The target was a MarR family transcriptional regulator from Sphingobacteriaceae, or possibly one domain of it. The binder was a 124-residue nanobody, addressing a site formed by the target's strands and the neighbouring loops and helix. All structures and outcomes here came from computation, with no assay behind them.

Target sequence: MALYRKECMPLGRNAIEVMLYAYGKPGITLSEVSRNLLHCNISQTKRTINTLVSKGVFWSFGYGKKGKPKRFYLSEEGNKHASVYLSFLNAE

Starting nanobody: QVQLVESGGSLVQPGGSLRLSCAASGRTSSIDVMGWFRQAPGKEREFVAAILWSGGITNYADSAKGRFTLSRDNTKNTVYLQMNSLKPDDTAVYYCAASDTPGDANDPKNYNYWGQGTQVTVSS

Here is the predicted structure of the unmutated complex.
């Protein structure tokens, strides 16, 4: 029933790809992910990253000023999730 | 619960330096970020600097870049804010803050532990 669904949806494939893309990086930006990873418009990319923030996967720094875009960093929990997922991929 | 205790606030002359400390105690293993905010009379509490516990990544407000340095001492669960080239506009109560819940590190609403504040006054 749509009335009982949480606004924070479970992580989808795009969210997993963004999380793994961020692993080991010093911080990622919305435009970087939109252009280089998901190849979808900024609005859809923003929804994916906002879901990751709401689920505690990312910290964000910055206000999105000229030449200094907001950057997203994996939290401690986000790093743990990414490393577990990567361990499954490597076991194949 | 986490308790934060600031120290080091003082009266200094313009151009002077000051080092603030914030010691965390209690359930400190849950902390994911620590930072500093400041509030001058009649103004909103504003972000100064923060350090992510994982990876030690620091971020600074534009007003702090190049003058302030945030560092930490893992053995004491303490962060330090070294403030150089102080200006009268830096006069404020400085608050240490911490959080175990990820979000926007620049937003004071995302910090759930706060110290009582330490006064920094920059005046001739």
């Amino acid at each position: 029933m749509a009335l009982y669904r949480k606004e924070c949806m479970p992580l989808g494939r795009n969210a997993i790809e963004v999380m793994l893309y961020a692993y080991g990086k010093p911080g990622i930006t919305l435009s970087e992910v939109s252009r280089n990873l998901l190849h979808c418009n900024i609005s859809q990319t923003k929804r994916t990253i906002n879901t990751l923030v709401s689920k505690g996967v990312f910290w964000s720094f910055g206000y999105g000023k000229k030449g200094k875009p907001k950057r997203f960093y994996l939290s401690e929990e986000g790093n743990k999730h990414a490393s577990v997922y990567l361990s499954f991929l490597n076991a194949e | 619960q986490v308790q934060l205790v600031e120290s080091g606030g003082s009266l200094v002359q313009p151009g002077g330096s000051l080092r603030l400390s914030c010691a965390a105690s209690g359930r400190t293993s849950s902390i994911d970020v620590m930072g500093w905010f400041r509030q001058a009379p009649g103004k909103e509490r504003e972000f100064v600097a923060a350090i992510l516990w994982s990876g030690g990544i620091t971020n600074y407000a534009d007003s702090a870049k190049g003058r302030f340095t945030l560092s930490r001492d893992n053995t004491k669960n303490t962060v330090y804010l070294q403030m150089n080239s102080l200006k009268p506009d830096d006069t404020a109560v400085y608050y240490c803050a911490a959080s175990d819940t990820p979000g926007d590190a620049n937003d004071p609403k995302n910090y759930n532990y706060w110290g009582q504040g330490t006064q920094v006054t920059v005046s001739s």

Numbering ran sequentially along each chain, without an antibody scheme. The target's strands carried Trp59, Ser60, Phe61 and Tyr73, with Pro26, Gly56, Tyr63 and Ser75 in loops and Glu76 in a helix. At the start, the binder's CDR1 lay against Trp59, CDR2 reached Trp59, Phe61 and Tyr73, and CDR3 made backbone hydrogen bonds with Ser60. All changes were made in the binder, and each mutant was compared with the parent sequence, meaning the best design up to that point.

N59F, in CDR2, was predicted to boost binding. Asparagine had rested against the target's Phe61 alone, whereas phenylalanine reached Tyr73 too, probably because a ring suited this aromatic surface better than a small amide. The binder's Phe47 took up contact with Phe61 as its Ala50, Leu52 and Ala105 let go, and its Asp104 gained a hydrogen bond to the target's Ser60 and a salt bridge to Lys70. This mutant became the parent sequence.

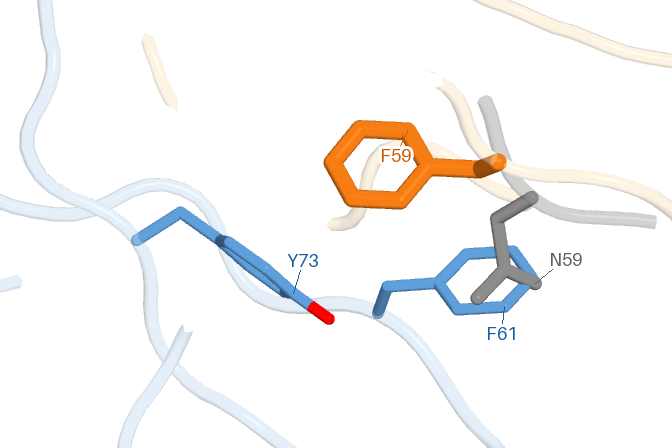
N59F beside the target's Phe61 and Tyr73, with the old side chain in gray, the new one in orange and target residues in blue. Each close-up shows one of several predicted models, with close polar atoms joined by dashes; some don't hold up in repeat predictions, and the text doesn't count them.

L52F in CDR2 with S99I in CDR3 was predicted to be severely damaging. The binder's Leu52 had lain against the target's Trp59 and Tyr73, and Ser99 against Trp59. The mutant could not be placed reliably on the target. Extra bulk around Trp59 was a plausible cause, though neither change was tested alone.

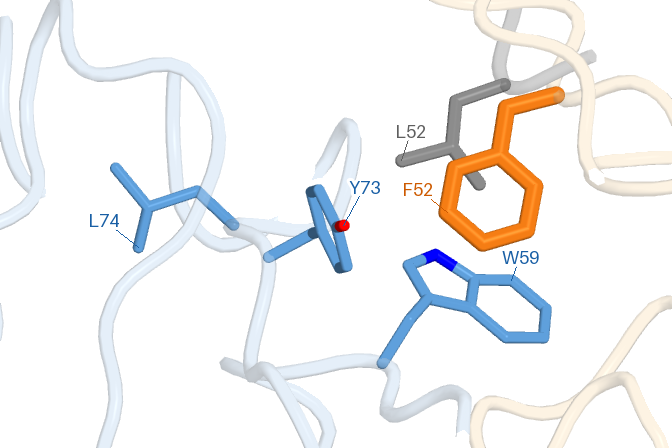
L52F with the target's Trp59, Tyr73 and Leu74.

P102K, in CDR3, was predicted to diminish binding. Lysine touched the target's Gly56, Trp59 and Ser75 just as proline had, so the contacts did not explain the loss. Proline restricts the backbone, and it may have held the loop in a shape that a flexible residue kept less well.

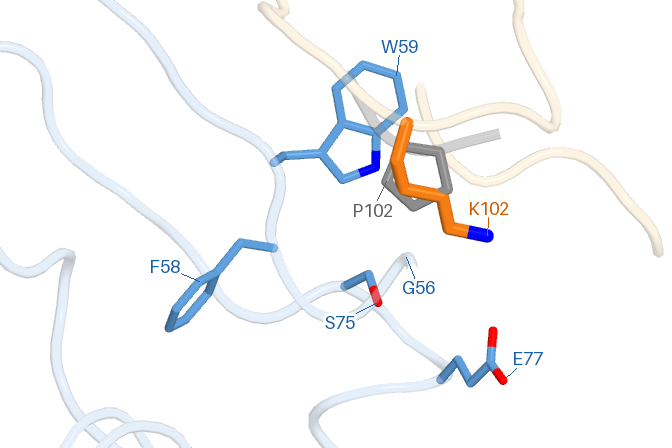
P102K with the target's Gly56, Phe58, Trp59, Ser75 and Glu77.

Next door in CDR3, T101S was predicted to be neutral. Threonine and serine both only grazed the target's Trp59, so the missing methyl group apparently mattered little. The binder's Leu52 lost contact with the target's Tyr73 at no evident cost, and the parent sequence was kept.

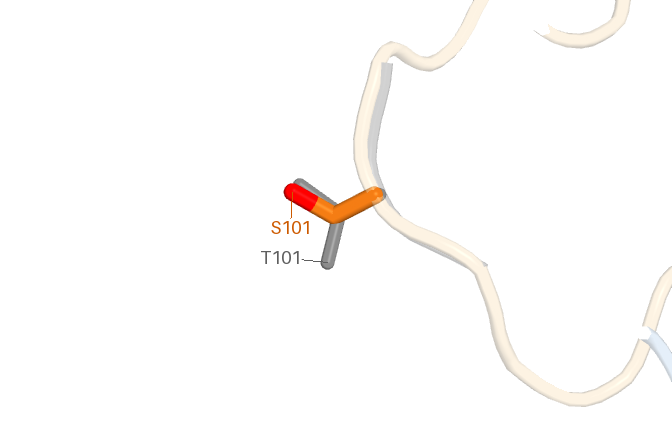
T101S, with no target residue near enough to be drawn.

The CDR1 mutant carrying D32E and V33L was expected to be a stronger binder. Glutamate kept aspartate's contacts with the target's Trp59 and Glu76, including a hydrogen bond to the Glu76 backbone, and added a hydrogen bond to Trp59. Its negative charge still sat close to that of Glu76. Leucine, like valine, leaned on Trp59, while the binder's Ala105 shifted from Trp59 to Phe61. Longer side chains may have fitted the indole ring better, but the credit could not be divided. Both changes entered the parent sequence.

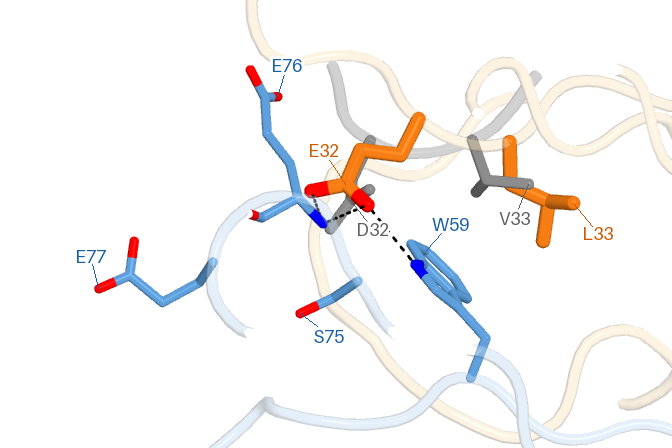
D32E and V33L with the target's Trp59, Ser75, Glu76 and Glu77.

N106K, in CDR3, was predicted to be tolerated, with no net gain. Lysine retained asparagine's contact with the target's Phe61 and extended to Tyr63, while the salt bridge between the binder's Asp104 and the target's Lys70 disappeared. These effects may have cancelled, or both may have been minor. The change was not kept.

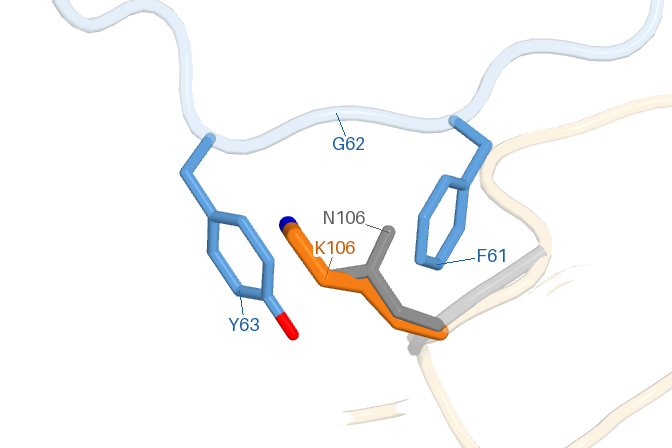
N106K with the target's Phe61, Gly62 and Tyr63.

Combining L33I, S54N and D100Y, one in each CDR, was predicted to leave binding about the same. Isoleucine stayed on the target's Trp59, and asparagine settled against Glu76 where serine had only brushed Asn79. Tyr100 found no lasting partner, whereas aspartate had skimmed Trp59. The binder's Asn106 gained a hydrogen bond to the target's Tyr63, but Leu52, Ile57 and Ser99 each lost some contact. None of the changes was carried forward.

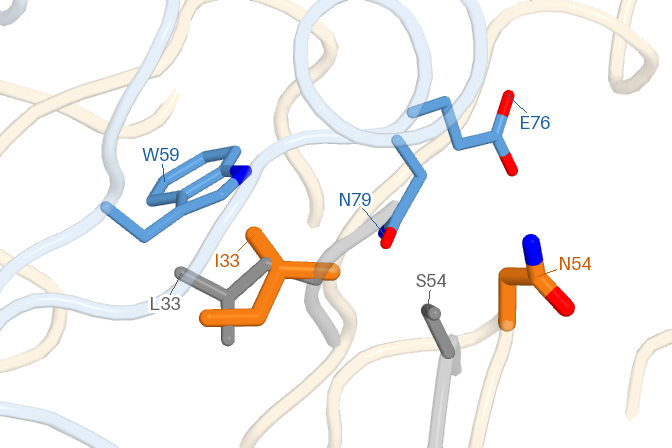
S54N and L33I with the target's Trp59, Glu76 and Asn79.

F59W, in CDR2, was predicted to be neutral. The binder's new tryptophan covered the target's Phe61 and Tyr73 as phenylalanine had, and hydrogen-bonded to Tyr73 as well. However, the binder's Ile57 left the target's Pro26, and Ala105 left Phe61. Either ring seemed to suit the patch, and the parent sequence retained phenylalanine.

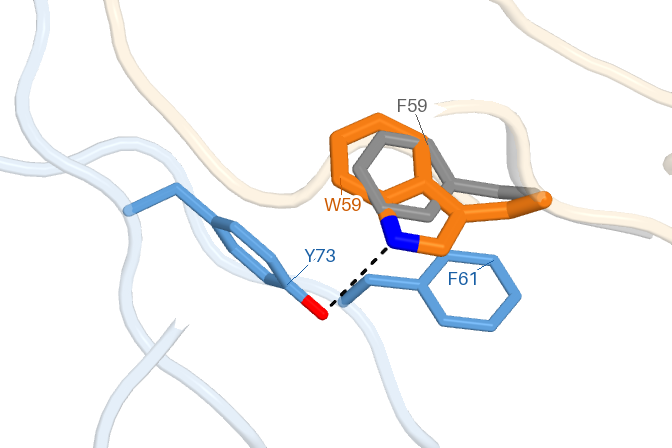
F59W with the target's Phe61 and Tyr73.

The CDR3 mutant with S99G, P102Y and D104S was expected to be a much weaker binder. Glycine gave up serine's contact with the target's Trp59, and tyrosine kept proline's contacts with Gly56 and Trp59 but missed Ser75. Ser104 only brushed the target's Ser60 and Gly62, in place of aspartate's salt bridge to Lys70. The binder's Glu32 also lost its hydrogen bonds to Trp59 and Glu76, suggesting that the disturbance spread to CDR1.

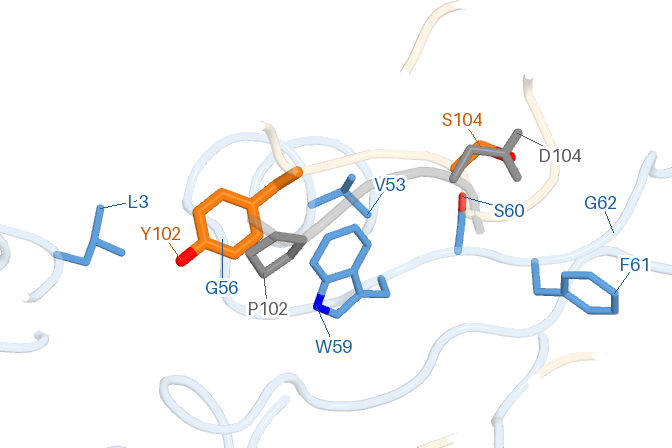
P102Y and D104S with nearby target residues, including Gly56, Trp59, Ser60 and Gly62.

Pairing T101I with P102Y was predicted to diminish binding sharply. Isoleucine, like threonine, hardly reached the target's Trp59, and tyrosine again failed to meet Ser75. The binder's Leu52, Ile57 and Ala105 lost contact with the target's Tyr73, Pro26 and Phe61, respectively. Since P102Y was shared with the preceding mutant, it was the likelier culprit, although it was never isolated.

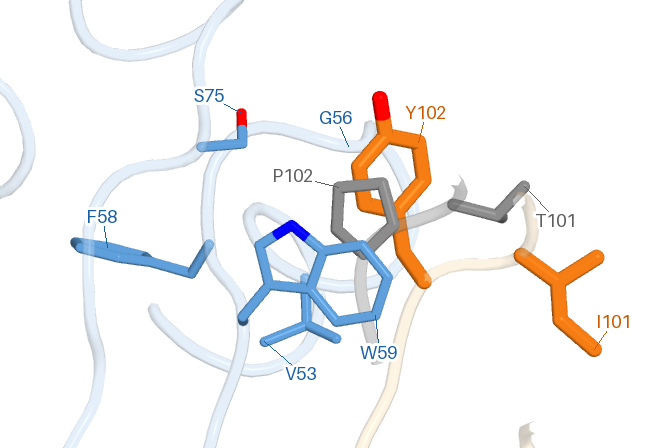
P102Y and T101I with the target's Val53, Gly56, Phe58, Trp59 and Ser75.

E32H in CDR1, together with P102M and N106K in CDR3, was predicted to be strongly deleterious. No dependable binding arrangement emerged. In the parent sequence, Glu32 had hydrogen-bonded to the target's Trp59 and Glu76, Pro102 had lain against Gly56, Trp59 and Ser75, and Asn106 had touched Phe61. N106K alone had been tolerated, so suspicion fell on the other two changes.

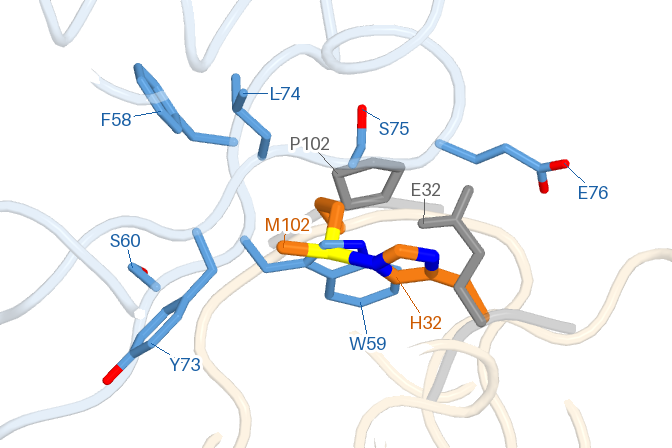
P102M and E32H laid onto the earlier design's pose, near the target's Trp59, Ser75 and Glu76.

With P102M and A105W in CDR3, the mutant was expected to be a far weaker binder. Its position on the target was uncertain, so no new contacts could be assigned. The binder's Ala105 had touched the target's Phe61 while pairing its backbone with Ser60. Tryptophan may have been too large for that close approach, but the loss of Pro102 could also have been responsible.

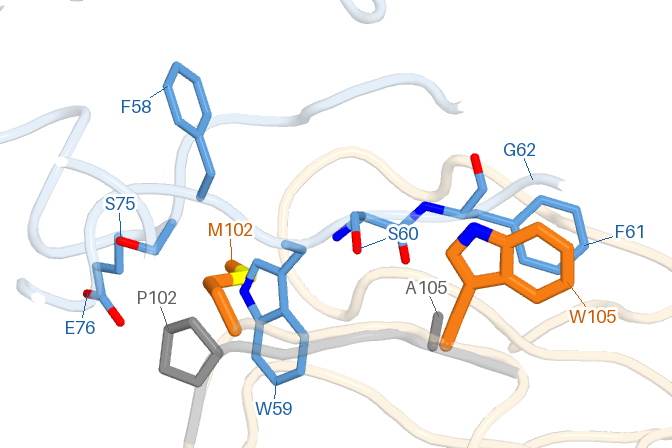
P102M and A105W laid onto the earlier design's pose, near the target's Trp59, Ser60, Phe61 and Ser75.

G55S in CDR2, with A105I and N106S in CDR3, was predicted to be advantageous. Isoleucine preserved the backbone hydrogen bond to the target's Ser60 and spread across Trp59, Ser60 and Phe61, where alanine had rested only on Phe61. Ser106 touched Phe61 as asparagine had, and position 55 made no persistent contact before or after. The binder's Asp104 lost its salt bridge to the target's Lys70. Fuller hydrophobic coverage at 105 was a plausible but unproven source of the gain. All three changes joined the parent sequence.

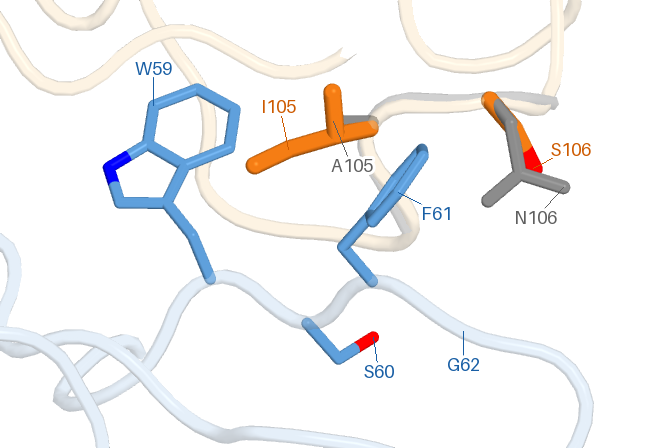
A105I and N106S with the target's Trp59, Ser60, Phe61 and Gly62.

L33Y, in CDR1, was predicted to be highly damaging. Leucine had sat against the target's Trp59, and with tyrosine the complex could no longer be modelled with confidence. Valine, leucine and isoleucine had all been accommodated here, suggesting room for a branched aliphatic group but not for a longer, rigid phenol ring.

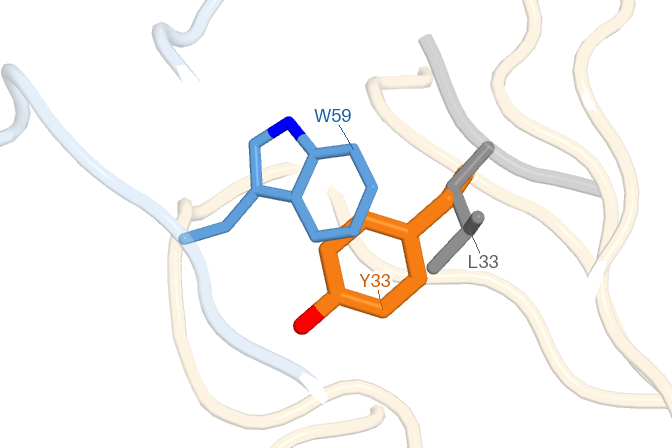
L33Y with the target's Trp59.

S54H, in CDR2, was predicted to make little difference to binding. Histidine lay against the target's Glu76, which serine had only skimmed. As in the mutant with asparagine here, closer contact with this acidic residue brought no evident benefit, and serine was retained.

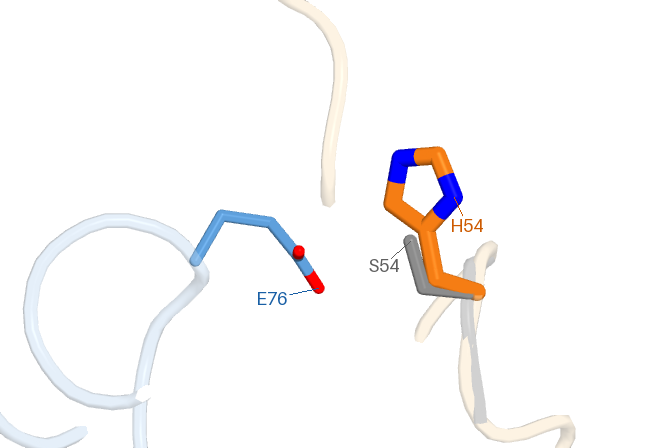
S54H with the target's Glu76.

Shortening a CDR3 side chain with I105V was predicted to be tolerated. Valine kept the backbone hydrogen bond to the target's Ser60 and the contacts with Trp59 and Phe61, but no longer packed against Ser60. The binder's Leu52 also slipped off the target's Tyr73. Reaching both aromatic rings was apparently enough, though without a gain the parent sequence kept isoleucine.

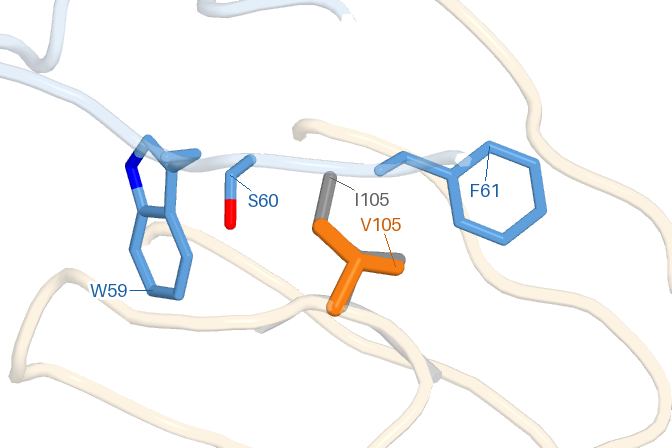
I105V with the target's Trp59, Ser60 and Phe61.

F59I in CDR2, combined with S99G and G103L in CDR3, was predicted to diminish binding greatly. The mutant had no reliable placement. The changes removed the ring that had covered the target's Phe61 and Tyr73, removed a side chain from Trp59, and added bulk where the binder's glycine had paired its backbone with Ser60. Any of these could have contributed.

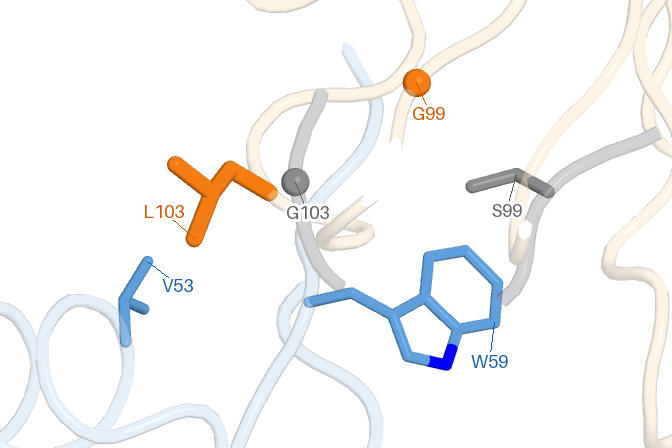
G103L and S99G with the target's Val53 and Trp59.

The mutant carrying L33G, I57T and S99F, one in each CDR, was expected to be a much weaker binder. Glycine lost leucine's contact with the target's Trp59, and threonine lost isoleucine's hold on Pro26 and Tyr73. Phe99 touched Trp59 as serine had. The binder's Glu32 lost its hydrogen bonds to Trp59 and Glu76, while its Asp104 regained the salt bridge to the target's Lys70. Stripping away hydrophobic contact probably hurt, though the bulkier residue at 99 may also have done so.

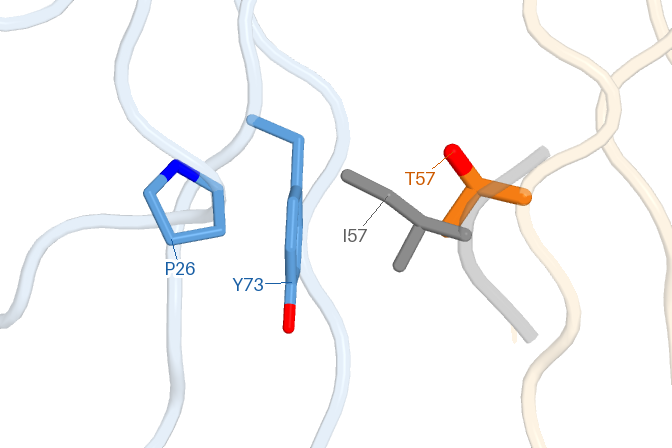
I57T with the target's Pro26 and Tyr73.

The best design overall carried D32E, V33L, G55S, N59F, A105I and N106S. It had a confidently modelled interface and was expected to be a far stronger binder than the starting nanobody.

Final sequence: QVQLVESGGSLVQPGGSLRLSCAASGRTSSIELMGWFRQAPGKEREFVAAILWSSGITFYADSAKGRFTLSRDNTKNTVYLQMNSLKPDDTAVYYCAASDTPGDISDPKNYNYWGQGTQVTVSS

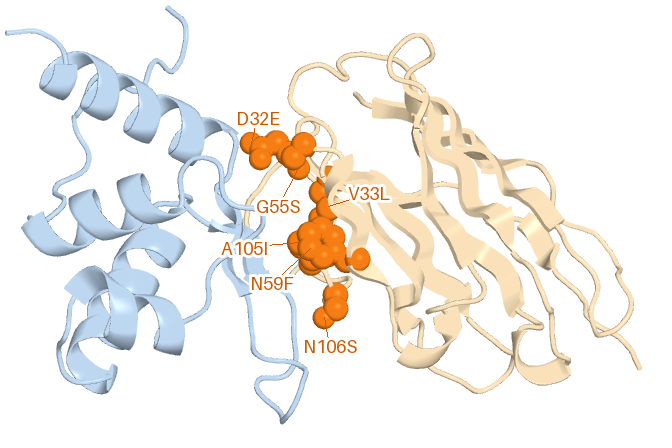
The whole final complex, with the target in pale blue, the binder in pale orange and side chains that differ from the start as orange spheres.

Overall, the predictions favored close, mostly hydrophobic coverage of the target's Trp59, Phe61 and Tyr73, alongside backbone hydrogen bonds from binder positions 103 and 105 to the target's Ser60. Binder position 59 did well with an aromatic ring over Phe61 and Tyr73, and 105 with isoleucine or valine spanning Trp59 and Phe61. Around Trp59, the favored binder residues were leucine or isoleucine at 33, hydrogen-bonding glutamate at 32 and proline at 102. Leu52 and Ile57 completed the cover of the target's Tyr73. Binder positions 54, 101 and 106 accepted polar alternatives, and the salt bridge to the target's Lys70 appeared dispensable.

The predictions argued most directly against tyrosine at binder position 33 and against replacing Pro102. Replacing Ser99 or Gly103, adding large rings at 52 or 105, and trimming 33 or 57 also accompanied large predicted losses, but only in combinations, so their individual costs remained uncertain.